User: What is the target, and where does the antibody sit on it?

Target sequence: MTVSWDPKDPGDTVTTGYREGGCSGPSTADGPCFVRASGPLLTGNSFTFRSAPGRTVYFRVYAENAAHQKTGSAILTITT

Starting antibody Fv: VH: QITLKESGPTLVKPTQTLTLTCTFSGFSLDYDLDEVSWIRQPPGKALEWLASIWSSDNKAYNPSLKSRLTVTKDTSKNQVVLTMTNMDPVDTATYYCAREGFDPEVYWGQGTLVTVSS VL: DIQMTQSPSSLSTSVGDRVTITCRASQDIEKFLAWYQQKPGKAPKLLIYDAKYLASGVASRFSGSGSGTDFTFTISSLQPEDVATYFCQQGFDLPLTFGQGTKLEIK

Co-folded model of the target and the binder:
């Protein structure tokens, strides 16, 4: 399956890529979100992945700048 | 239930190549949401991250050790393999594999002590 | 590399006491800090992720706070089973790095 997002967020930071992340629930009020620095730095604006059937995933992408500062997107609920 | 176990030699001579296998269950590296990492801990010292491999086969290495490390996976066997060349007595440590998924939990193997000695 | 400096290096205190351990990063790591517990001969166990969130199944007496460079780990009422070494780990940038640890004992 493929998820995609708007390629720019207008803040005053120059985005160098994106990190995949996840959350505990469908909103930040439902629990925390996380991102892993050991993951690939994605240079496009989409991500294709395989997921086991019958899972619910709360996906988030983080825009990262040259200083490794991270800004998270809205949460996308994915049911496989 | 997620479990991981490290296996390989416990004694290695200086200059030899170490090969460690992480065998796991309860998840699969067929899906892009899972990651296995190798971390070591010298006796009485801090943990040191070595390498990570994702189900997408994306890899990351500690820059200080990158020329000596190779990580690979065999998804059909639920295994990740770490190879570390040119072992030295300073590389004596407990070696762990650990899993992170699309959840905030981290699952560790029990670790295996590797002693590098003549 | 981002250096993680932990304080104190060891601590001896009584059951029921409040325990506080600090971790300082050599640069701003935002909230990307985890706290681990490690007992002798065992693998580390994740207690806290993203500076303040409890991992699943972790007792509520454990807590964390902080962001940027200064982080605090607290045990509100020390229990006998909490004897261990505690250390922080930054997840902000590669290489992932760990504090040297704080050895916690009961006197």
């Amino acid at each position: 399956m493929t998820v995609s997002w708007d390629p720019k967020d207008p803040g005053d930071t120059v985005t160098t890529g994106y990190r995949e992340g996840g959350c505990s629930g469908p909103s930040t009020a439902d629990g925390p979100c996380f991102v892993r620095a050991s993951g690939p730095l994605l240079t496009g604006n989409s991500f294709t992945f395989r997921s086991a059937p019958g899972r619910t995933v709360y996906f988030r992408v983080y825009a990262e700048n040259a200083a490794h500062q991270k800004t998270g997107s809205a949460i996308l609920t994915i049911t496989t | 239930q997620i479990t991981l176990k490290e296996s390989g030699p416990t004694l290695v001579k200086p200059t030899q190549t170490l090969t460690l296998t992480c065998t796991f269950s309860g998840f699969s590296l067929d899906y892009d949401l899972d990651e296995v990492s190798w971390i070591r801990q010298p006796p009485g010292k801090a943990l040191e991250w070595l390498a990570s491999i994702w189900s997408s086969d994306n890899k990351a290495y500690n820059p200080s050790l990158k020329s000596r490390l190779t990580v690979t996976k065999d998804t059909s066997k639920n295994q990740v393999v770490l190879t570390m060349t040119n072992m030295d007595p300073v590389d004596t440590a407990t070696y762990y594999c650990a899993r992170e998924g699309f959840d905030p939990e981290v699952y560790w193997g029990q670790g295996t002590l590797v002693t590098v000695s003549s | 590399d981002i250096q993680m400096t932990q304080s104190p290096s060891s601590l001896s205190t009584s059951v029921g006491d409040r325990v506080t351990i600090t971790c300082r990063a050599s640069q701003d790591i935002e909230k990307f800090l985890a706290w681990y517990q490690q007992k002798p001969g065992k693998a580390p166990k994740l207690l806290i992720y993203d500076a303040k969130y409890l991992a699943s199944g972790v007792a509520s007496r454990f807590s964390g706070s902080g962001s940027g460079t200064d982080f605090t780990f607290t045990i509100s009422s020390l229990q006998p089973e909490d004897v261990a070494t505690y250390f922080c780990q930054q997840g902000f940038d590669l290489p992932l790095t760990f504090g040297q640890g704080t050895k916690l004992e009961i006197k």

Reply: The target is a fibronectin type-III domain-containing protein from Streptomyces. The site combines hydrophobic strand residues, including Phe34, Phe49 and Val57, with loops bearing Arg36, Arg50 and Arg55. Numbering runs sequentially along each chain. All structures and binding outcomes here are predictions, with no measurements behind them.

User: What happens with heavy-chain tyrosine 31 to phenylalanine and tryptophan 54 to serine?

Reply: The pair is predicted to be neutral, so the starting design remains the baseline. Heavy-chain Phe31 still lies against target Arg50 and trades packing on Ser51 and Ala52 for a backbone hydrogen bond with Ser51. Heavy-chain Ser54 loses tryptophan's broad contact around target Arg36 to Pro40. New salt bridges to target Arg50 and Arg55 may compensate.

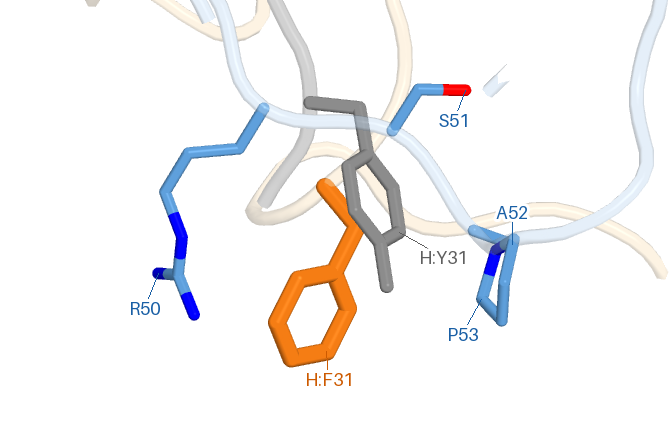
Heavy-chain tyrosine 31 to phenylalanine near target Arg50 and Ser51, with the old side chain gray, the new orange and the target blue. Only one of the repeated predictions is pictured each time, with dashes for its possible hydrogen bonds; the text counts only contacts that most of the models share.

User: And heavy-chain tryptophan 54 to threonine with light-chain leucine 96 to phenylalanine?

Reply: Computed binding is about unchanged, and neither is kept. Heavy-chain Thr54 makes no lasting contact, while the larger light-chain Phe96 reaches target Ala37 and Ser38. Either the tryptophan contributes little or both mutants offset its loss.

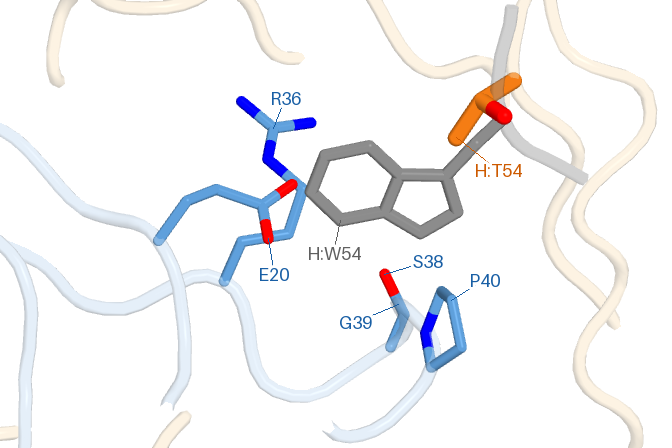
Heavy-chain tryptophan 54 to threonine near target Arg36, Ser38 and Pro40.

User: What about heavy-chain leucine 33 to asparagine and light-chain tyrosine 53 to asparagine?

Reply: Computed binding goes down, so the baseline stands. Heavy-chain Leu33 rests on target Phe49 and Val57; asparagine instead meets Phe47 and hydrogen-bonds to Glu20. Light-chain Asn53 still touches target Pro32. A polar amide may suit leucine's hydrophobic patch poorly, though either substitution could be responsible.

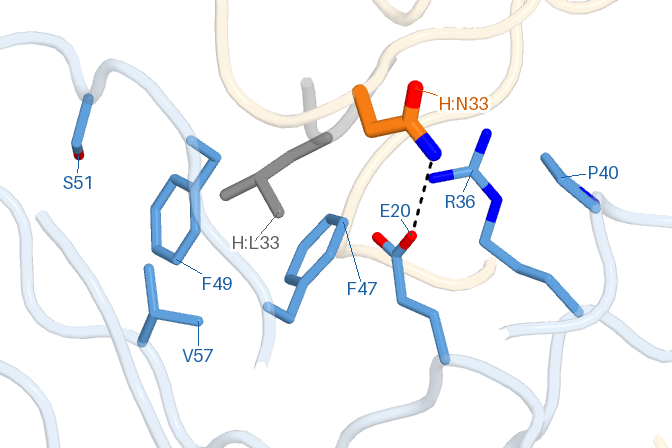
Heavy-chain leucine 33 to asparagine among target Glu20, Phe47, Phe49 and Val57.

User: How do heavy-chain glutamate 35 to aspartate and proline 104 to glycine fare?

Reply: They are predicted to be beneficial and enter the baseline. The shorter heavy-chain Asp35 keeps the hydrogen bond to target Ser38 but loses the Arg36 salt bridge here, and heavy-chain Gly104 only grazes target Phe34, where proline packs. Meanwhile, heavy-chain Asp30 gains contacts with target Ser51 and Arg55. Smaller residues may let the loops settle differently.

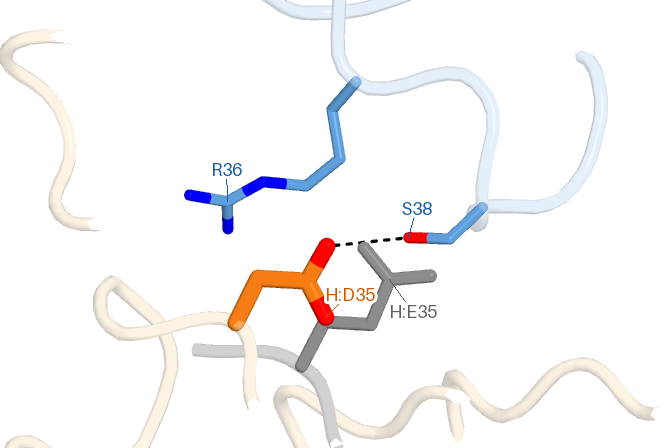
Heavy-chain glutamate 35 to aspartate beside target Arg36 and Ser38.

User: What about heavy-chain leucine 33 to aspartate, with aspartate 35 back to glutamate?

Reply: This mutant is less likely to bind, by the model, and is dropped. Heavy-chain Glu35 regains its salt bridge to target Arg36, but heavy-chain Asp33 loses leucine's packing on target Phe49 and Ser51. Heavy-chain Asp30 loses its new contacts too. Again, a polar replacement for leucine may be costly.

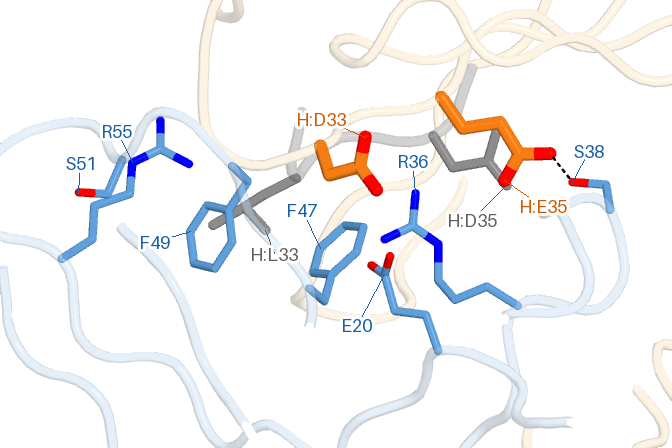
Heavy-chain leucine 33 to aspartate and aspartate 35 to glutamate near target Arg36, Ser38 and Phe49.

User: And heavy-chain tyrosine 31 to threonine with aspartate 32 to isoleucine?

Reply: Computed binding goes down sharply, so neither is kept. In the baseline, heavy-chain Tyr31 lies against target Arg50 and Ser51, while heavy-chain Asp32 hydrogen-bonds to target Arg36 and the Arg50 backbone. The mutant cannot be placed reliably, leaving no new contacts to explain the fall.

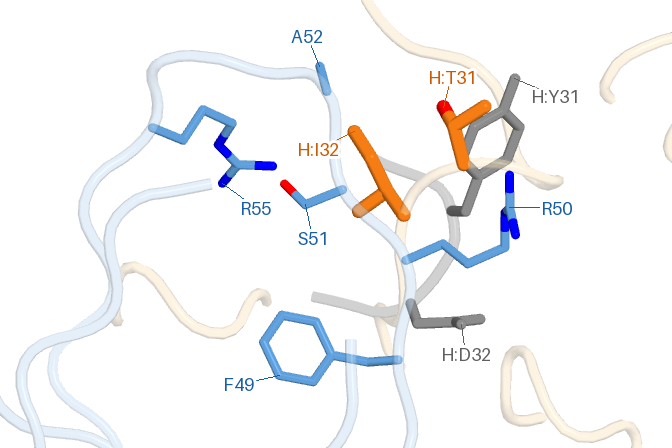
Heavy-chain tyrosine 31 to threonine and aspartate 32 to isoleucine near target Phe49, Arg50 and Ser51.

User: What do heavy-chain aspartate 32 to glycine and phenylalanine 102 to leucine do?

Reply: They are predicted to be strongly deleterious and are discarded. Heavy-chain Gly32 retains only a backbone hydrogen bond with target Arg50. Heavy-chain Leu102 stays over target Gly21 and Gly22 but loses Phe34 and Val57. A flat ring probably covers this strand surface better, although the two losses cannot be separated.

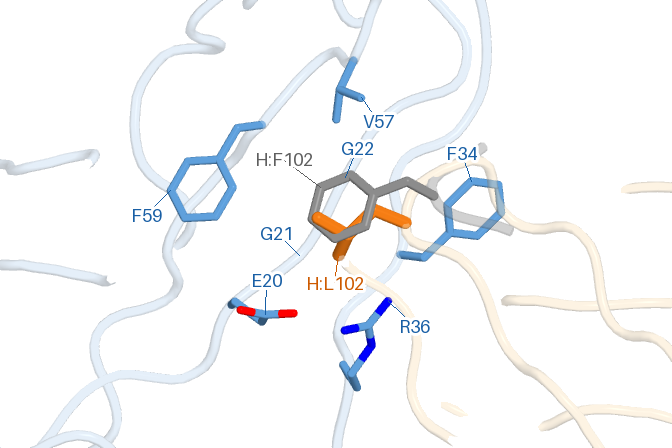
Heavy-chain phenylalanine 102 to leucine among target Gly21, Gly22, Phe34 and Val57.

User: How about heavy-chain leucine 33 to tyrosine and aspartate 103 to threonine?

Reply: Computed binding goes down, and the baseline holds. Heavy-chain Tyr33 touches target Ser51 and Arg55, giving up Phe49 and the hydrogen bond to Arg36. Heavy-chain Thr103, like aspartate, only brushes the target. Tyrosine may be too bulky for leucine's place.

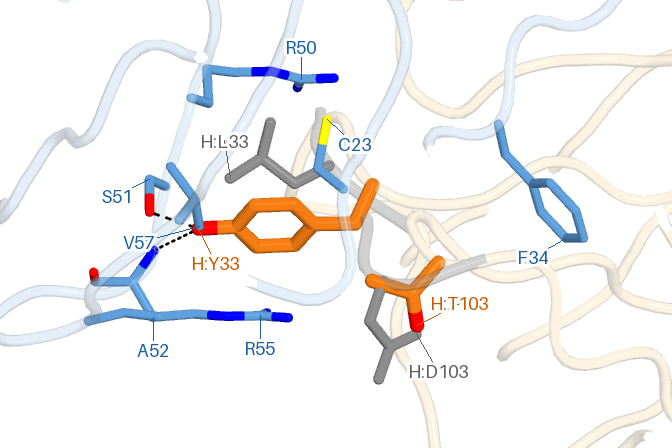
Heavy-chain leucine 33 to tyrosine and aspartate 103 to threonine near target Cys23, Ser51 and Arg55.

User: And heavy-chain lysine 59 to histidine with light-chain tyrosine 53 to histidine?

Reply: The pair is predicted to be deleterious and is left out. Heavy-chain residue 59 scarcely reaches target Ser38 either way. Light-chain His53 keeps target Pro32 but loses Gly31, a small difference that does not clearly explain the result.

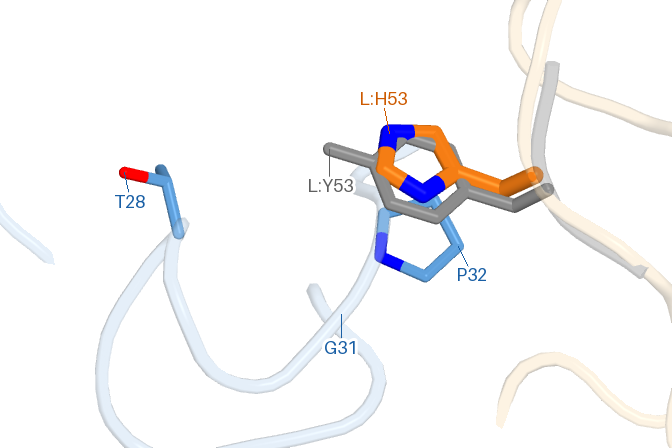
Light-chain tyrosine 53 to histidine beside target Gly31 and Pro32.

User: What happens with heavy-chain aspartate 30 to threonine and aspartate 103 to histidine?

Reply: By the model, binding becomes less likely, so the baseline stays. Heavy-chain Thr30 gives up the salt bridge to target Arg55 and hydrogen bonds to Ser51 and Ala52, bonding instead to Arg50 through its own backbone. Heavy-chain His103 gains packing and a hydrogen bond at target Cys23. Losing the charge pair plausibly outweighs that gain.

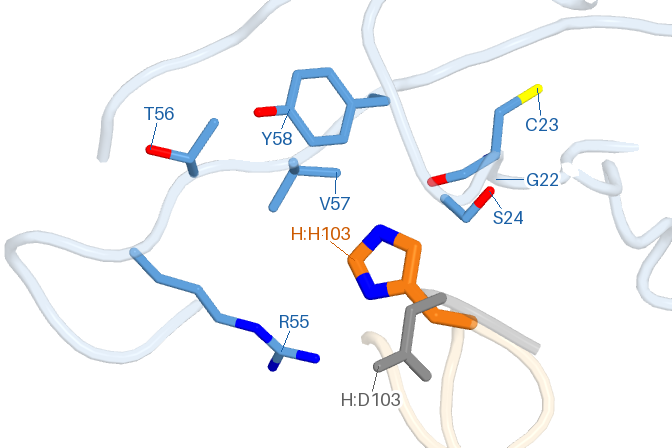
Heavy-chain aspartate 103 to histidine near target Gly22, Cys23 and Ser24.

User: What about heavy-chain aspartate 32 to tyrosine and light-chain phenylalanine 32 to leucine?

Reply: This mutant is far less likely to bind, by the model, and is set aside. It removes the small acid beside target Arg50 and the ring lying against target Phe34, Val35, Tyr62 and Lys70. No dependable bound structure emerges, so the cause is uncertain.

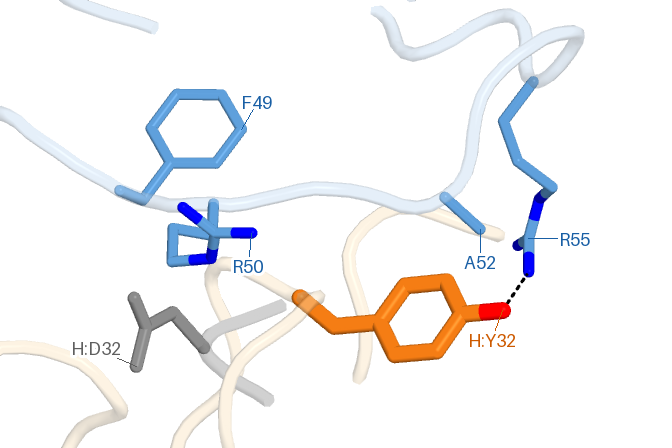
Heavy-chain aspartate 32 to tyrosine near target Phe49, Arg50 and Arg55.

User: And heavy-chain alanine 60 to aspartate with light-chain leucine 94 to tyrosine?

Reply: Computed binding goes up, and both join the baseline. Heavy-chain Asp60 keeps alanine's contact with target Ser38 and adds a hydrogen bond to the Gly39 backbone, which a methyl group cannot make. Light-chain Tyr94 covers target Ala37 and Ser38, as leucine does. Hydrogen bonds also appear from heavy-chain Asp103 to target Ser24 and from light-chain Tyr49 to target Gly31, so the benefit may be spread out.

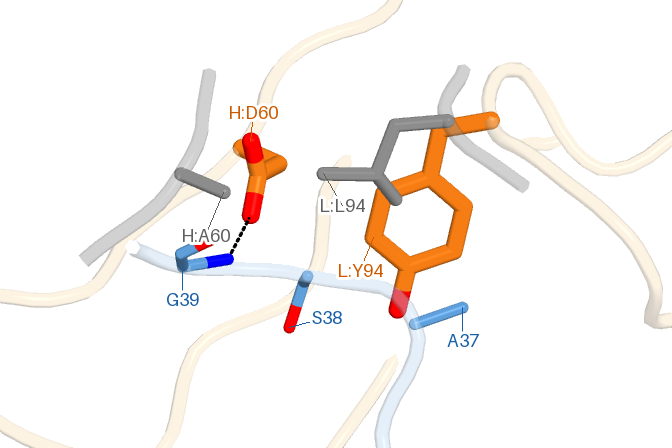
Heavy-chain alanine 60 to aspartate and light-chain leucine 94 to tyrosine beside target Ala37, Ser38 and Gly39.

User: How do heavy-chain aspartate 32 to threonine and arginine 99 to tyrosine fare?

Reply: They are predicted to be strongly deleterious, and neither is retained. Heavy-chain Thr32 keeps the hydrogen bonds to the target's Arg50 backbone but loses the Arg36 bond and the packing on Phe49 and Arg50. Heavy-chain Tyr99 removes a positive charge near target Arg55 yet makes no stable contact. Any relief from repulsion seems outweighed.

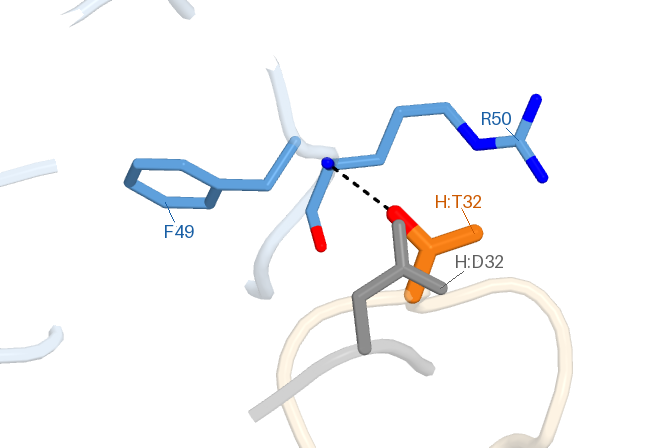
Heavy-chain aspartate 32 to threonine beside target Phe49 and Arg50.

User: What about heavy-chain aspartate 103 to tyrosine and light-chain tyrosine 49 to arginine?

Reply: Computed binding goes down steeply, leaving the baseline in place. Heavy-chain Tyr103 exchanges the backbone bond with target Ser24 for contacts with Gly22, Cys23 and Thr56. Light-chain Arg49 leaves target Gly31 and Pro32 for Phe34. Heavy-chain Asp30 also loses hydrogen bonds, suggesting that the substitutions shift the wider fit.

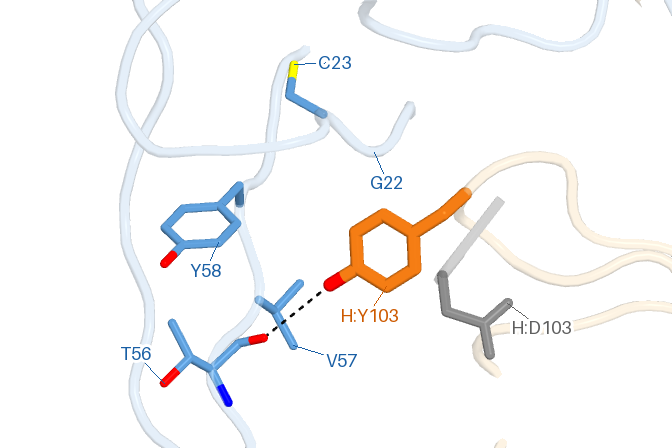
Heavy-chain aspartate 103 to tyrosine near target Gly22, Cys23 and Thr56, with the old binder overlaid on the new pose.

User: And light-chain glutamate 30 to glutamine with leucine 96 to alanine?

Reply: This mutant is more likely to bind, by the model, and becomes the baseline. Light-chain Gln30 keeps the contact with target Gln69 and the hydrogen bond to the Lys70 backbone, which needs no charge, and adds packing on Lys70. Light-chain residue 96 has no persistent contact before or after. These modest changes only partly explain the gain.

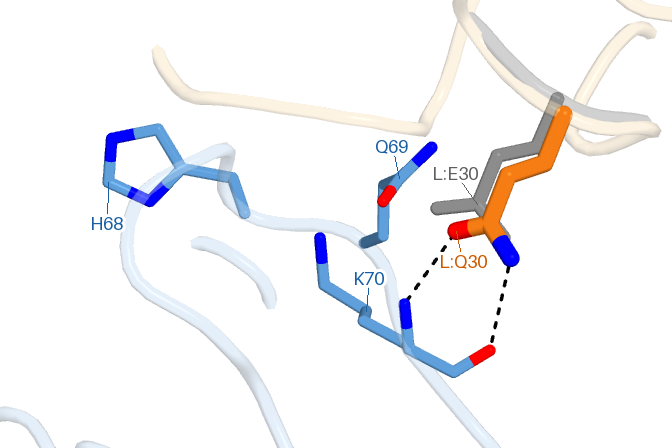
Light-chain glutamate 30 to glutamine beside target His68, Gln69 and Lys70.

User: Which design is best overall?

Reply: That latest baseline, which is predicted to bind far better than the start and has a confidently modelled interface. It carries heavy-chain Asp35, Asp60 and Gly104, with light-chain Gln30, Tyr94 and Ala96.

Final sequence: VH: QITLKESGPTLVKPTQTLTLTCTFSGFSLDYDLDDVSWIRQPPGKALEWLASIWSSDNKDYNPSLKSRLTVTKDTSKNQVVLTMTNMDPVDTATYYCAREGFDGEVYWGQGTLVTVSS VL: DIQMTQSPSSLSTSVGDRVTITCRASQDIQKFLAWYQQKPGKAPKLLIYDAKYLASGVASRFSGSGSGTDFTFTISSLQPEDVATYFCQQGFDYPATFGQGTKLEIK

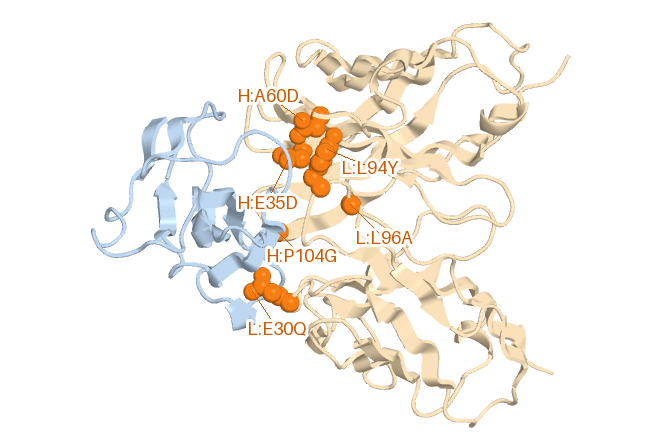
The final complex, with the target pale blue, the binder pale orange and the substituted side chains as orange spheres.

User: So what does this target want from a binder?

Reply: The predictions favor small acids at heavy-chain 30 and 32, facing the target's Arg50 to Arg55 loop, with heavy-chain Leu33 against target Phe49 and an aromatic heavy-chain Phe102 across the strands. They also favor heavy-chain Asp35, which pairs with target Arg36 in the final model, a hydrogen-bond acceptor at heavy-chain 60 and glycine at heavy-chain 104. Light-chain Gln30, Phe32 and Phe92 meet the target around Lys70, while light-chain Tyr49 and Tyr94 cover loops.

Because the substitutions come in pairs, individual roles remain inferences. Heavy-chain Trp54 appears replaceable, but the predictions argue against removing heavy-chain Asp30 or Asp32, making heavy-chain 33 polar or bulky, placing rings at heavy-chain 103, or giving up the aromatics at heavy-chain 102 and light-chain 32 and 49.